The binder covers a surface rich in aromatic side chains, spread over loops and neighboring helices of a cysteine-rich small domain-containing protein from Coriobacteriaceae.

Target sequence: MAAGEDGTVGSAGRAADAPAGAPTEHFKFFNHTACEFYPCHDMPAEELNCLFCFCPLYCLGSECGGNFRYVGEAGDIKDCSACTVPHRRENYGYIMEQFARVQEVAAERRR

Starting minibinder sequence: SNHYLELMQLLQEVMKSAENQEDIGDALINFHDAMNKLQIILRYGPHLSKSFMRKLRREMKKSIRKMEKEVKKVKNKRARKDFEKMIAILKAQL

The two are predicted to dock like this:
């Protein structure tokens, strides 16, 4: 393990320590090389996850934890074009954990 | 309601239901293409020209039609039903 040289160290963005004979984790990753916008970020194809291209956290506004800025004359356009959070293969678990939070925010807005 | 969240939750259910991506791959690809257009329409629509909006809706409709064809090939019944729900939601946005 090449710890620390490039700023990456083992436990983040995990590949599962699955038992021997465990099913593949195919449901965690999708790369759409034929996408009209491919590649939307400078990442290796095996790391660029298209599964959450429409970031589920977008509706959290400024609380999404991502890399965004508000643009447009009224400051009402959330520009996430530089954000790689939903595209990093290592972030699958993080995104899934946030679904409950997104559900709670959506329910509160309906009140 | 939050159609984005519902579509993403259904996508995750589809991905987990399928034994592998080959069984759903082309339906998934066309879903992704339709979502790209929907995202642009929903987030940036008021700032886009009418002609570009018409192009986006036409391309989204094409992707949905392709998705419908590919979903019929999906063997897993649960995944197929979830894809059908996703298609209905996408069509309502046209």
């Amino acid at each position: 393990m090449a710890a620390g040289e490039d700023g990456t160290v083992g436990s983040a963005g995990r590949a599962a320590d699955a038992p021997a004979g465990a099913p593949t984790e195919h449901f965690k990753f999708f790369n759409h090389t034929a996408c009209e916008f491919y590649p939307c970020h400078d990442m290796p194809a095996e790391e660029l996850n298209c599964l959450f291209c429409f970031c589920p956290l977008y509706c959290l506004g400024s609380e999404c934890g991502g890399n965004f800025r508000y643009v447009g004359e009224a400051g009402d356009i959330k520009d996430c074009s530089a954000c790689t959070v939903p595209h990093r293969r290592e972030n699958y678990g993080y995104i899934m954990e946030q679904f409950a939070r997104v559900q709670e925010v959506a329910a509160e807005r309906r009140r | 309601s939050n159609h984005y969240l519902e579509l993403m939750q259904l996508l995750q259910e589809v991905m987990k239901s399928a034994e592998n991506q080959e069984d759903i791959g082309d339906a998934l690809i066309n879903f992704h293409d339709a979502m790209n257009k929907l995202q642009i329409i929903l987030r940036y629509g008021p700032h886009l020209s009418k002609s570009f909006m018409r192009k986006l809706r036409r391309e989204m409709k094409k992707s949905i039609r392709k998705m419908e064809k590919e979903v019929k090939k999906v063997k897993n019944k649960r995944a197929r039903k979830d894809f059908e729900k996703m298609i209905a939601i996408l069509k309502a946005q046209l």

The binder's first helix lies against target residues F27, L51, F52 and F99, while its second crosses F30, H32, F37 and F54. All structures and mutation effects here are computed rather than measured. Mutations always refer to the binder, and each variant is compared with the running best, initially the starting design.

Problem: What does L5I/D33Q do?

Solution: Predicted affinity decreases sharply. Binder L5 rested on target V102 and Q103, and binder D33 hydrogen-bonded to target H32. The variant cannot be placed reliably, and neither mutation can be blamed alone.

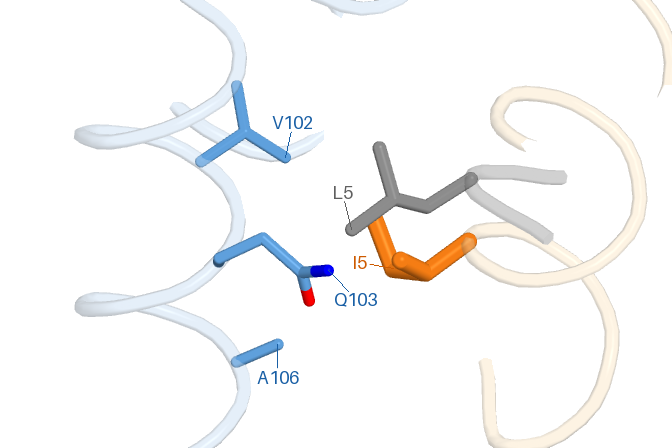
L5I laid onto the starting pose, with the old side chain gray, the new one orange and target V102, Q103 and A106 blue. Dashes in these pictures mark polar contacts in a single prediction; the text follows the consensus of the predictions, so the two can differ.

Problem: How does L5F/D23E fare?

Solution: It is predicted to be neutral. The larger phenylalanine meets target V102 and Q103 as leucine did, and binder loop position 23 has no lasting contact either way. The starting design stays.

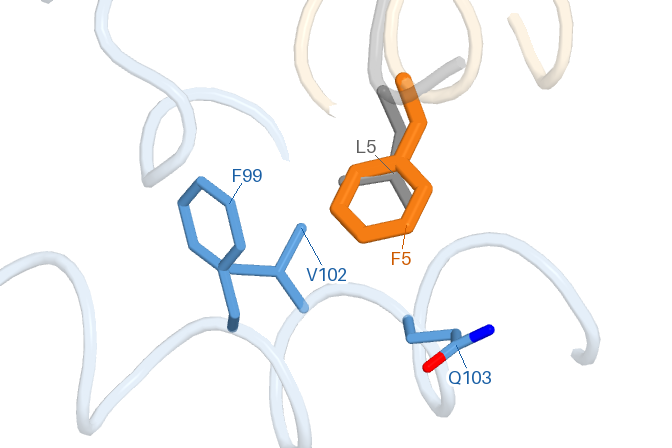
L5F beside target F99, V102 and Q103.

Problem: What follows from M8Y/Q39M?

Solution: Computed binding goes up, making this the running best. In the first helix, M8 lay against target F54 and P56. Tyrosine touches target F52, P56 and F99 and hydrogen-bonds to the backbone of C53 and F54, apparently suiting a greasy site edged with polar backbone. Binder M39 keeps glutamine's contact with target F54, which binder I40 and R43 now reach too.

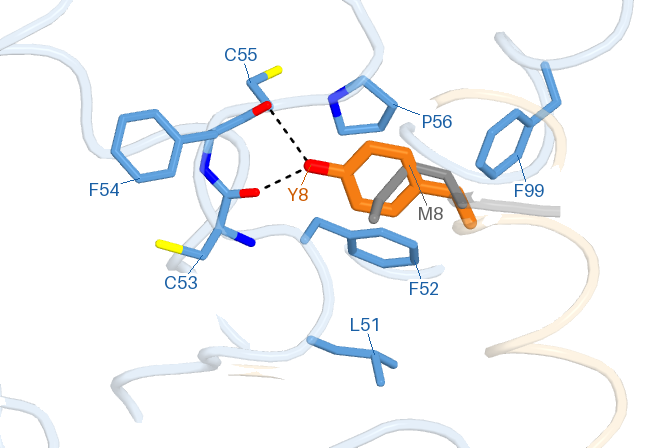
M8Y among target F52, C53, F54, P56 and F99.

Problem: What is the effect of N20G/I29V/N36D?

Solution: The modelled interaction gets much weaker. Binder positions 29 and 36 keep their partners, but the backbones of M15 and A18 lose their hydrogen bonds to target H26. Glycine may loosen the binder's loop, or aspartate's charge may sit poorly against target F54.

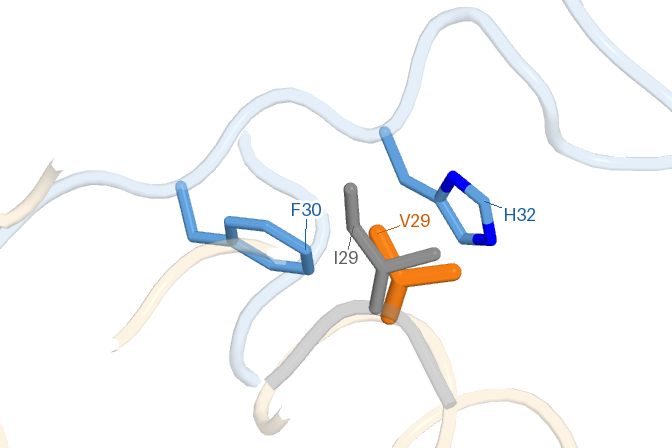
I29V beside target F30 and H32.

Problem: What happens with L11I/I40M/H47N?

Solution: The set is predicted to be strongly deleterious. The original residues touched target L51, F37/F54 and I77, respectively. No dependable pose emerges to show which change matters.

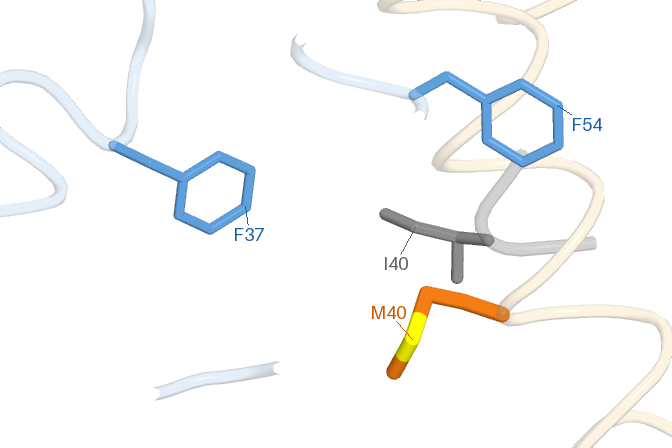
I40M near target F37 and F54.

Problem: What does R43L do alone?

Solution: Computed binding goes down steeply. Leucine, in the second helix, still contacts target F54 and Y58, but cannot make arginine's hydrogen bonds to the backbone of target F54 and C55. Packing alone seems insufficient here.

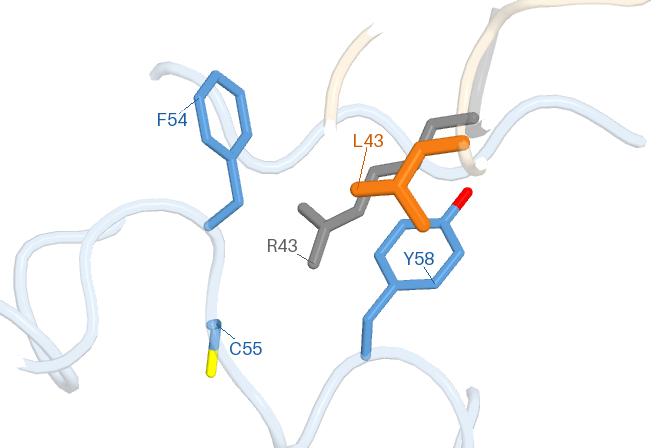
R43L beside target F54, C55 and Y58.

Problem: How does Q12M/Q21L/D33L compare?

Solution: It is predicted to weaken binding greatly, and its placement is uncertain. Nonpolar side chains replace ones that hydrogen-bonded to target Y92, the H26/F29 backbone and H32, respectively. Any of these losses could contribute.

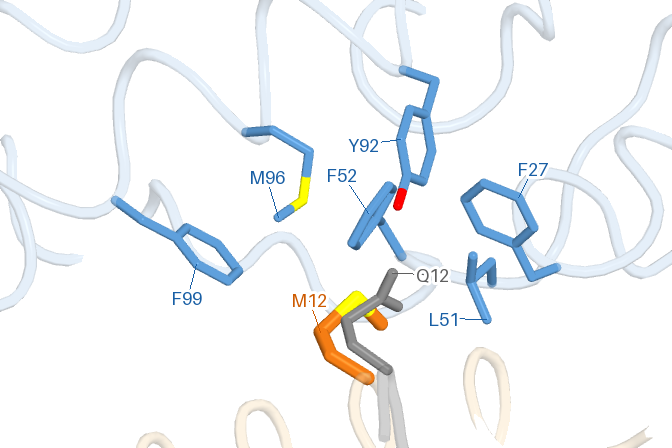
Q12M among target F27, F52, Y92 and M96.

Problem: What about E19M/D33R?

Solution: Predicted affinity decreases greatly, with no reliable pose. Binder E19 only grazed target H26, whereas binder D33 bonded to target H32. Glutamine, leucine and arginine at position 33 all accompany large losses, which suggests aspartate matters, although none was tested alone.

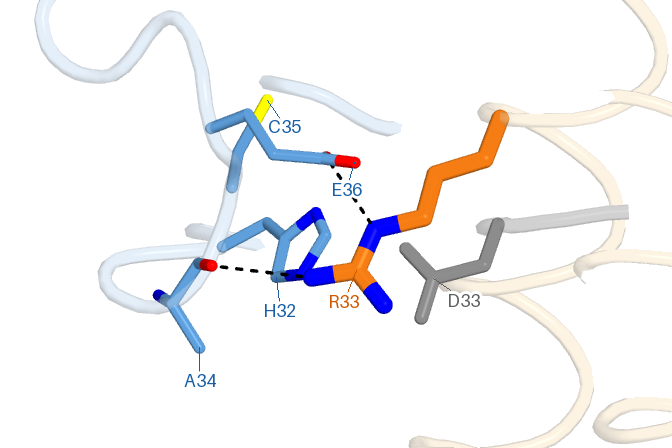
D33R near target H32, A34, C35 and E36.

Problem: What does E19P do?

Solution: The modelled interaction gets stronger, and P19 joins the running best. Like glutamate, proline merely brushes target H26. Elsewhere, binder L5 gains target F99 and binder Y8 loses its bond to target F54. These contacts offer no clear explanation, though proline may stiffen the loop.

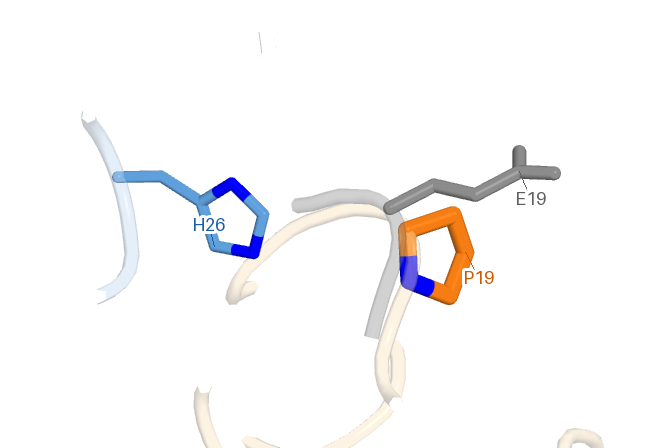
E19P beside target H26.

Problem: How does the charge reversal E59K fare?

Solution: It is predicted to be deleterious. E59, in the binder's third helix, sits near the similarly charged target E36, but lysine hardly reaches that residue and forms no salt bridge. Binder L11 also loses contact with target L51, which may contribute.

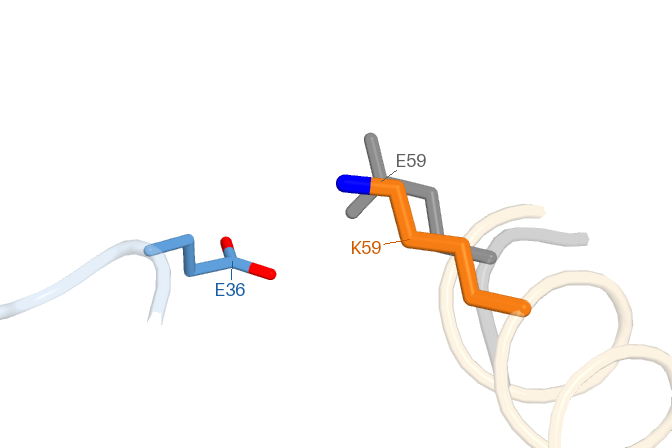
E59K near target E36.

Problem: What follows from Y4I/I29Y/N36I?

Solution: Predicted affinity increases, and all three enter the running best. Binder I36 touches target F37 as well as F54, plausibly suiting these rings better than polar asparagine did. Binder Y29 keeps target H32 but gives up F30, and position 4 loses a marginal contact. Binder N2 also reaches target A106. No single mutation can take the credit.

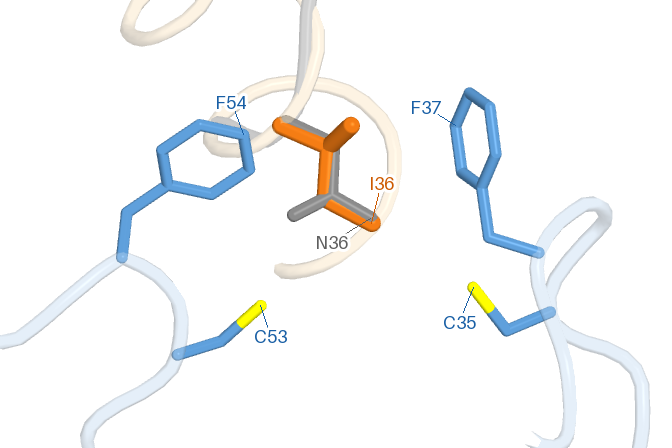
N36I among target C35, F37, C53 and F54.

Problem: What is the effect of Q12M/K37Y?

Solution: Computed binding goes far down. Methionine lies against target L51, F52 and M96 but forfeits glutamine's hydrogen bonds to target Y92 and the F27 backbone. Tyrosine replaces lysine's salt bridge to target E36 with a hydrogen bond. Either trade could be costly.

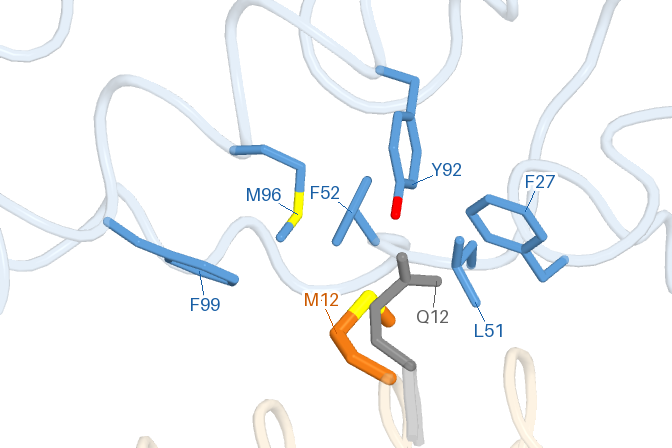
Q12M among target F27, L51, F52, Y92 and M96.

Problem: What happens with the reversion Y8M?

Solution: The modelled interaction gets weaker. Methionine contacts target F52, F54 and P56, but lacks tyrosine's reach to F99 and its hydrogen bonds to the target backbone at C53 and C55. This isolated change supports a role for tyrosine itself, probably through both ring and hydroxyl.

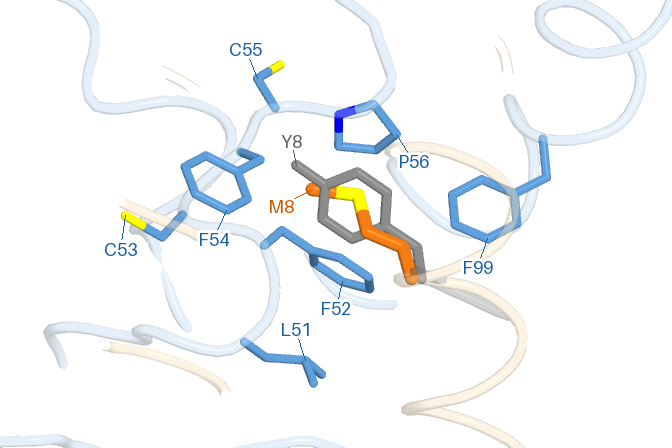
Y8M among target F52, C53, C55, P56 and F99.

Problem: How does I40V compare?

Solution: Predicted affinity decreases. Valine still meets target F54, while distant binder N2 loses target A106. The contacts say little more, but the smaller side chain may cover the ring less fully.

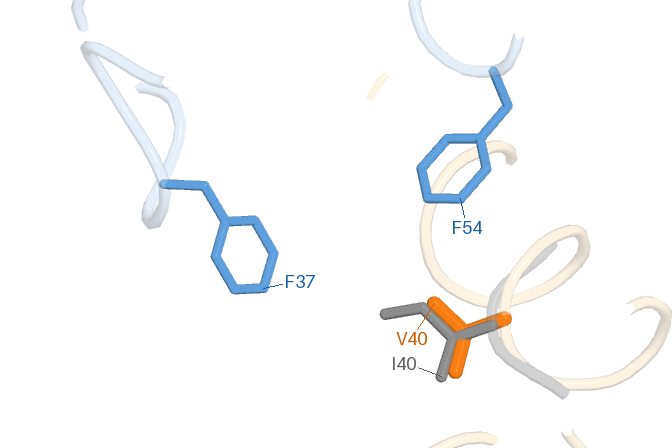
I40V beside target F37 and F54.

Problem: What does L5Q/Y8M/K16V do?

Solution: It is predicted to weaken binding severely. Binder Q5 only skims target F99, V102 and Q103, where leucine nestled, and M8 again lacks tyrosine's hydrogen bonds. Binder V16 keeps lysine's contact with target F27. The loss exceeds that of Y8M alone, perhaps because position 5 needs a hydrophobic side chain.

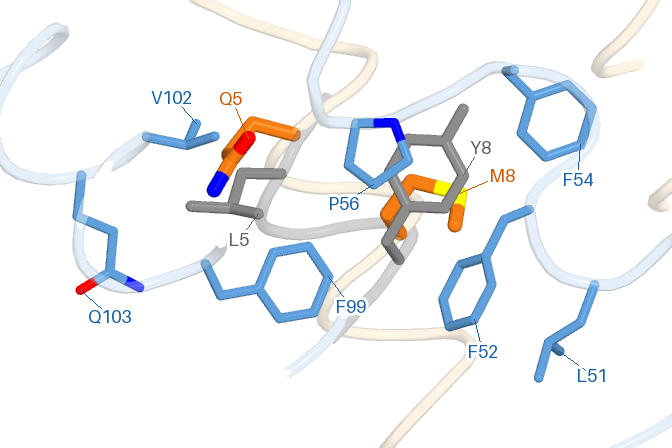
Y8M and L5Q near target F52, F54, P56, F99, V102 and Q103.

Problem: What about L28M/R43E/Y44R?

Solution: The modelled interaction gets far weaker. Binder position 28 stays on target F30, and binder R44 gains a salt bridge to target D79. Glutamate at 43, however, cannot donate arginine's hydrogen bonds to the target backbone, a likely cost given R43L.

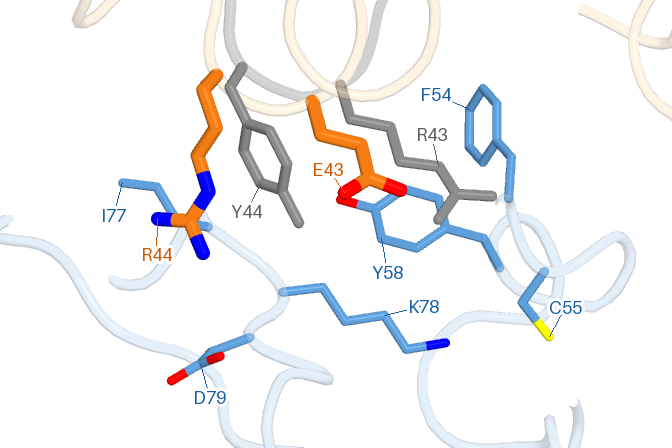
R43E and Y44R near target F54, C55, Y58, I77 and D79.

Problem: How does R43Y fare?

Solution: Computed binding goes down. Tyrosine retains the contact with target Y58 and the bond to the C55 backbone, but loses arginine's hold on F54. Keeping a hydrogen-bond donor may explain why it costs less than leucine.

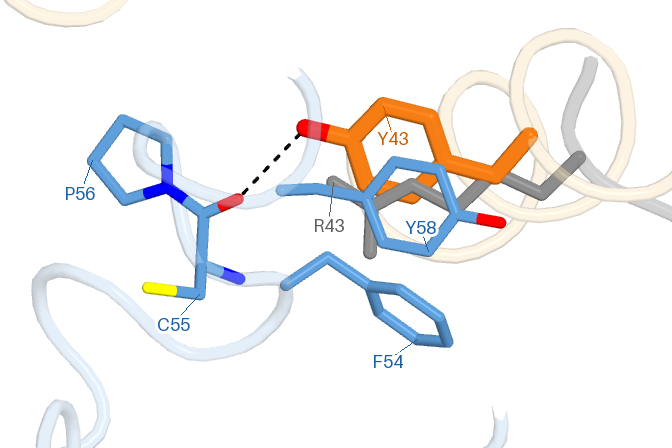
R43Y beside target F54, C55, P56 and Y58.

Problem: What follows from N2L/Y29F/E59F?

Solution: The combination is predicted to be deleterious. Binder L2 keeps target A106, binder F29 touches target F30 alongside H32, and E59F removes the like charge near target E36. The cost may lie elsewhere, as binder Q12 loses its bond to target F27 and binder M15 leaves target F30.

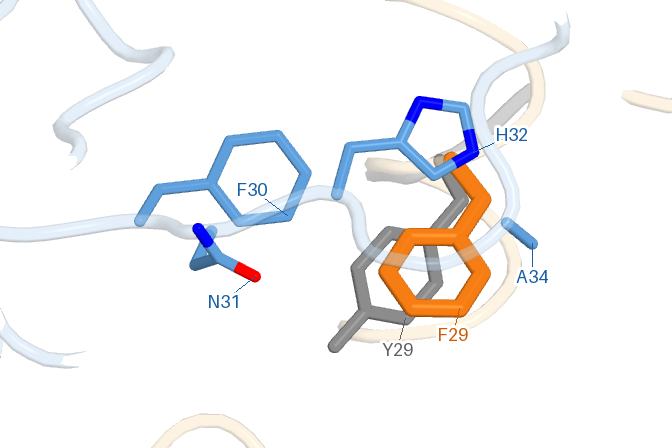
Y29F beside target F30, N31, H32 and A34.

Problem: What does Q21F do?

Solution: Predicted affinity is about unchanged. In the binder's loop, glutamine bonded to the backbone of target H26 and F29 and leaned on F30, while phenylalanine makes only glancing contact. The contacts do not explain this tolerance, and the running best keeps Q21.

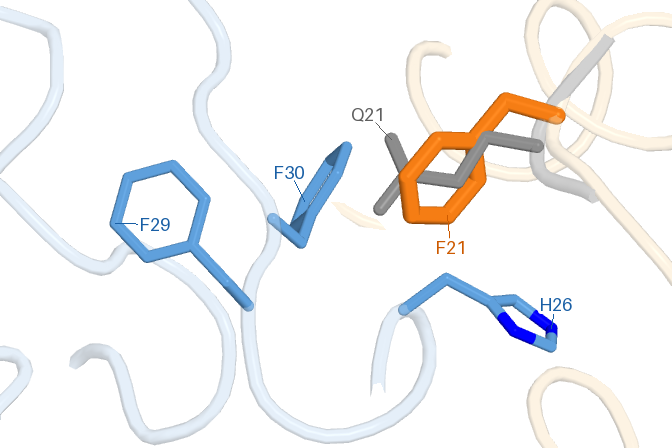
Q21F near target H26, F29 and F30.

The overall best design carries Y4I/M8Y/E19P/I29Y/N36I/Q39M, and its modelled interaction is far stronger than that of the starting design.

Final sequence: SNHILELYQLLQEVMKSAPNQEDIGDALYNFHDAMIKLMIILRYGPHLSKSFMRKLRREMKKSIRKMEKEVKKVKNKRARKDFEKMIAILKAQL

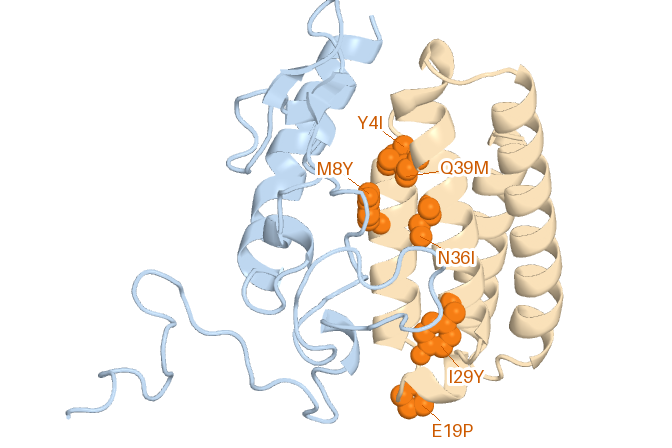
The final complex, with the target pale blue, the binder pale orange and side chains that differ from the start as orange spheres.

The predictions favor a binder that covers the target's aromatic surface while hydrogen-bonding to its backbone from C53 to C55. The clearest evidence is for tyrosine at binder position 8 and arginine at 43, which each do both. Isoleucine is preferred over valine at 40, against target F54, and proline over glutamate at loop position 19. Combined mutations suggest, less certainly, hydrophobic binder residues at 36 and 39, leucine or phenylalanine at 5, and keeping Q12, D33 and K37 as polar partners for target Y92, H32 and E36.

The predictions disfavor trading the hydrogen bonds at binder positions 8 and 43 for packing alone, or reversing the charge at 59. More tentatively, they argue against glutamine at 5 and aspartate at 36, where the binder faces largely hydrophobic target side chains.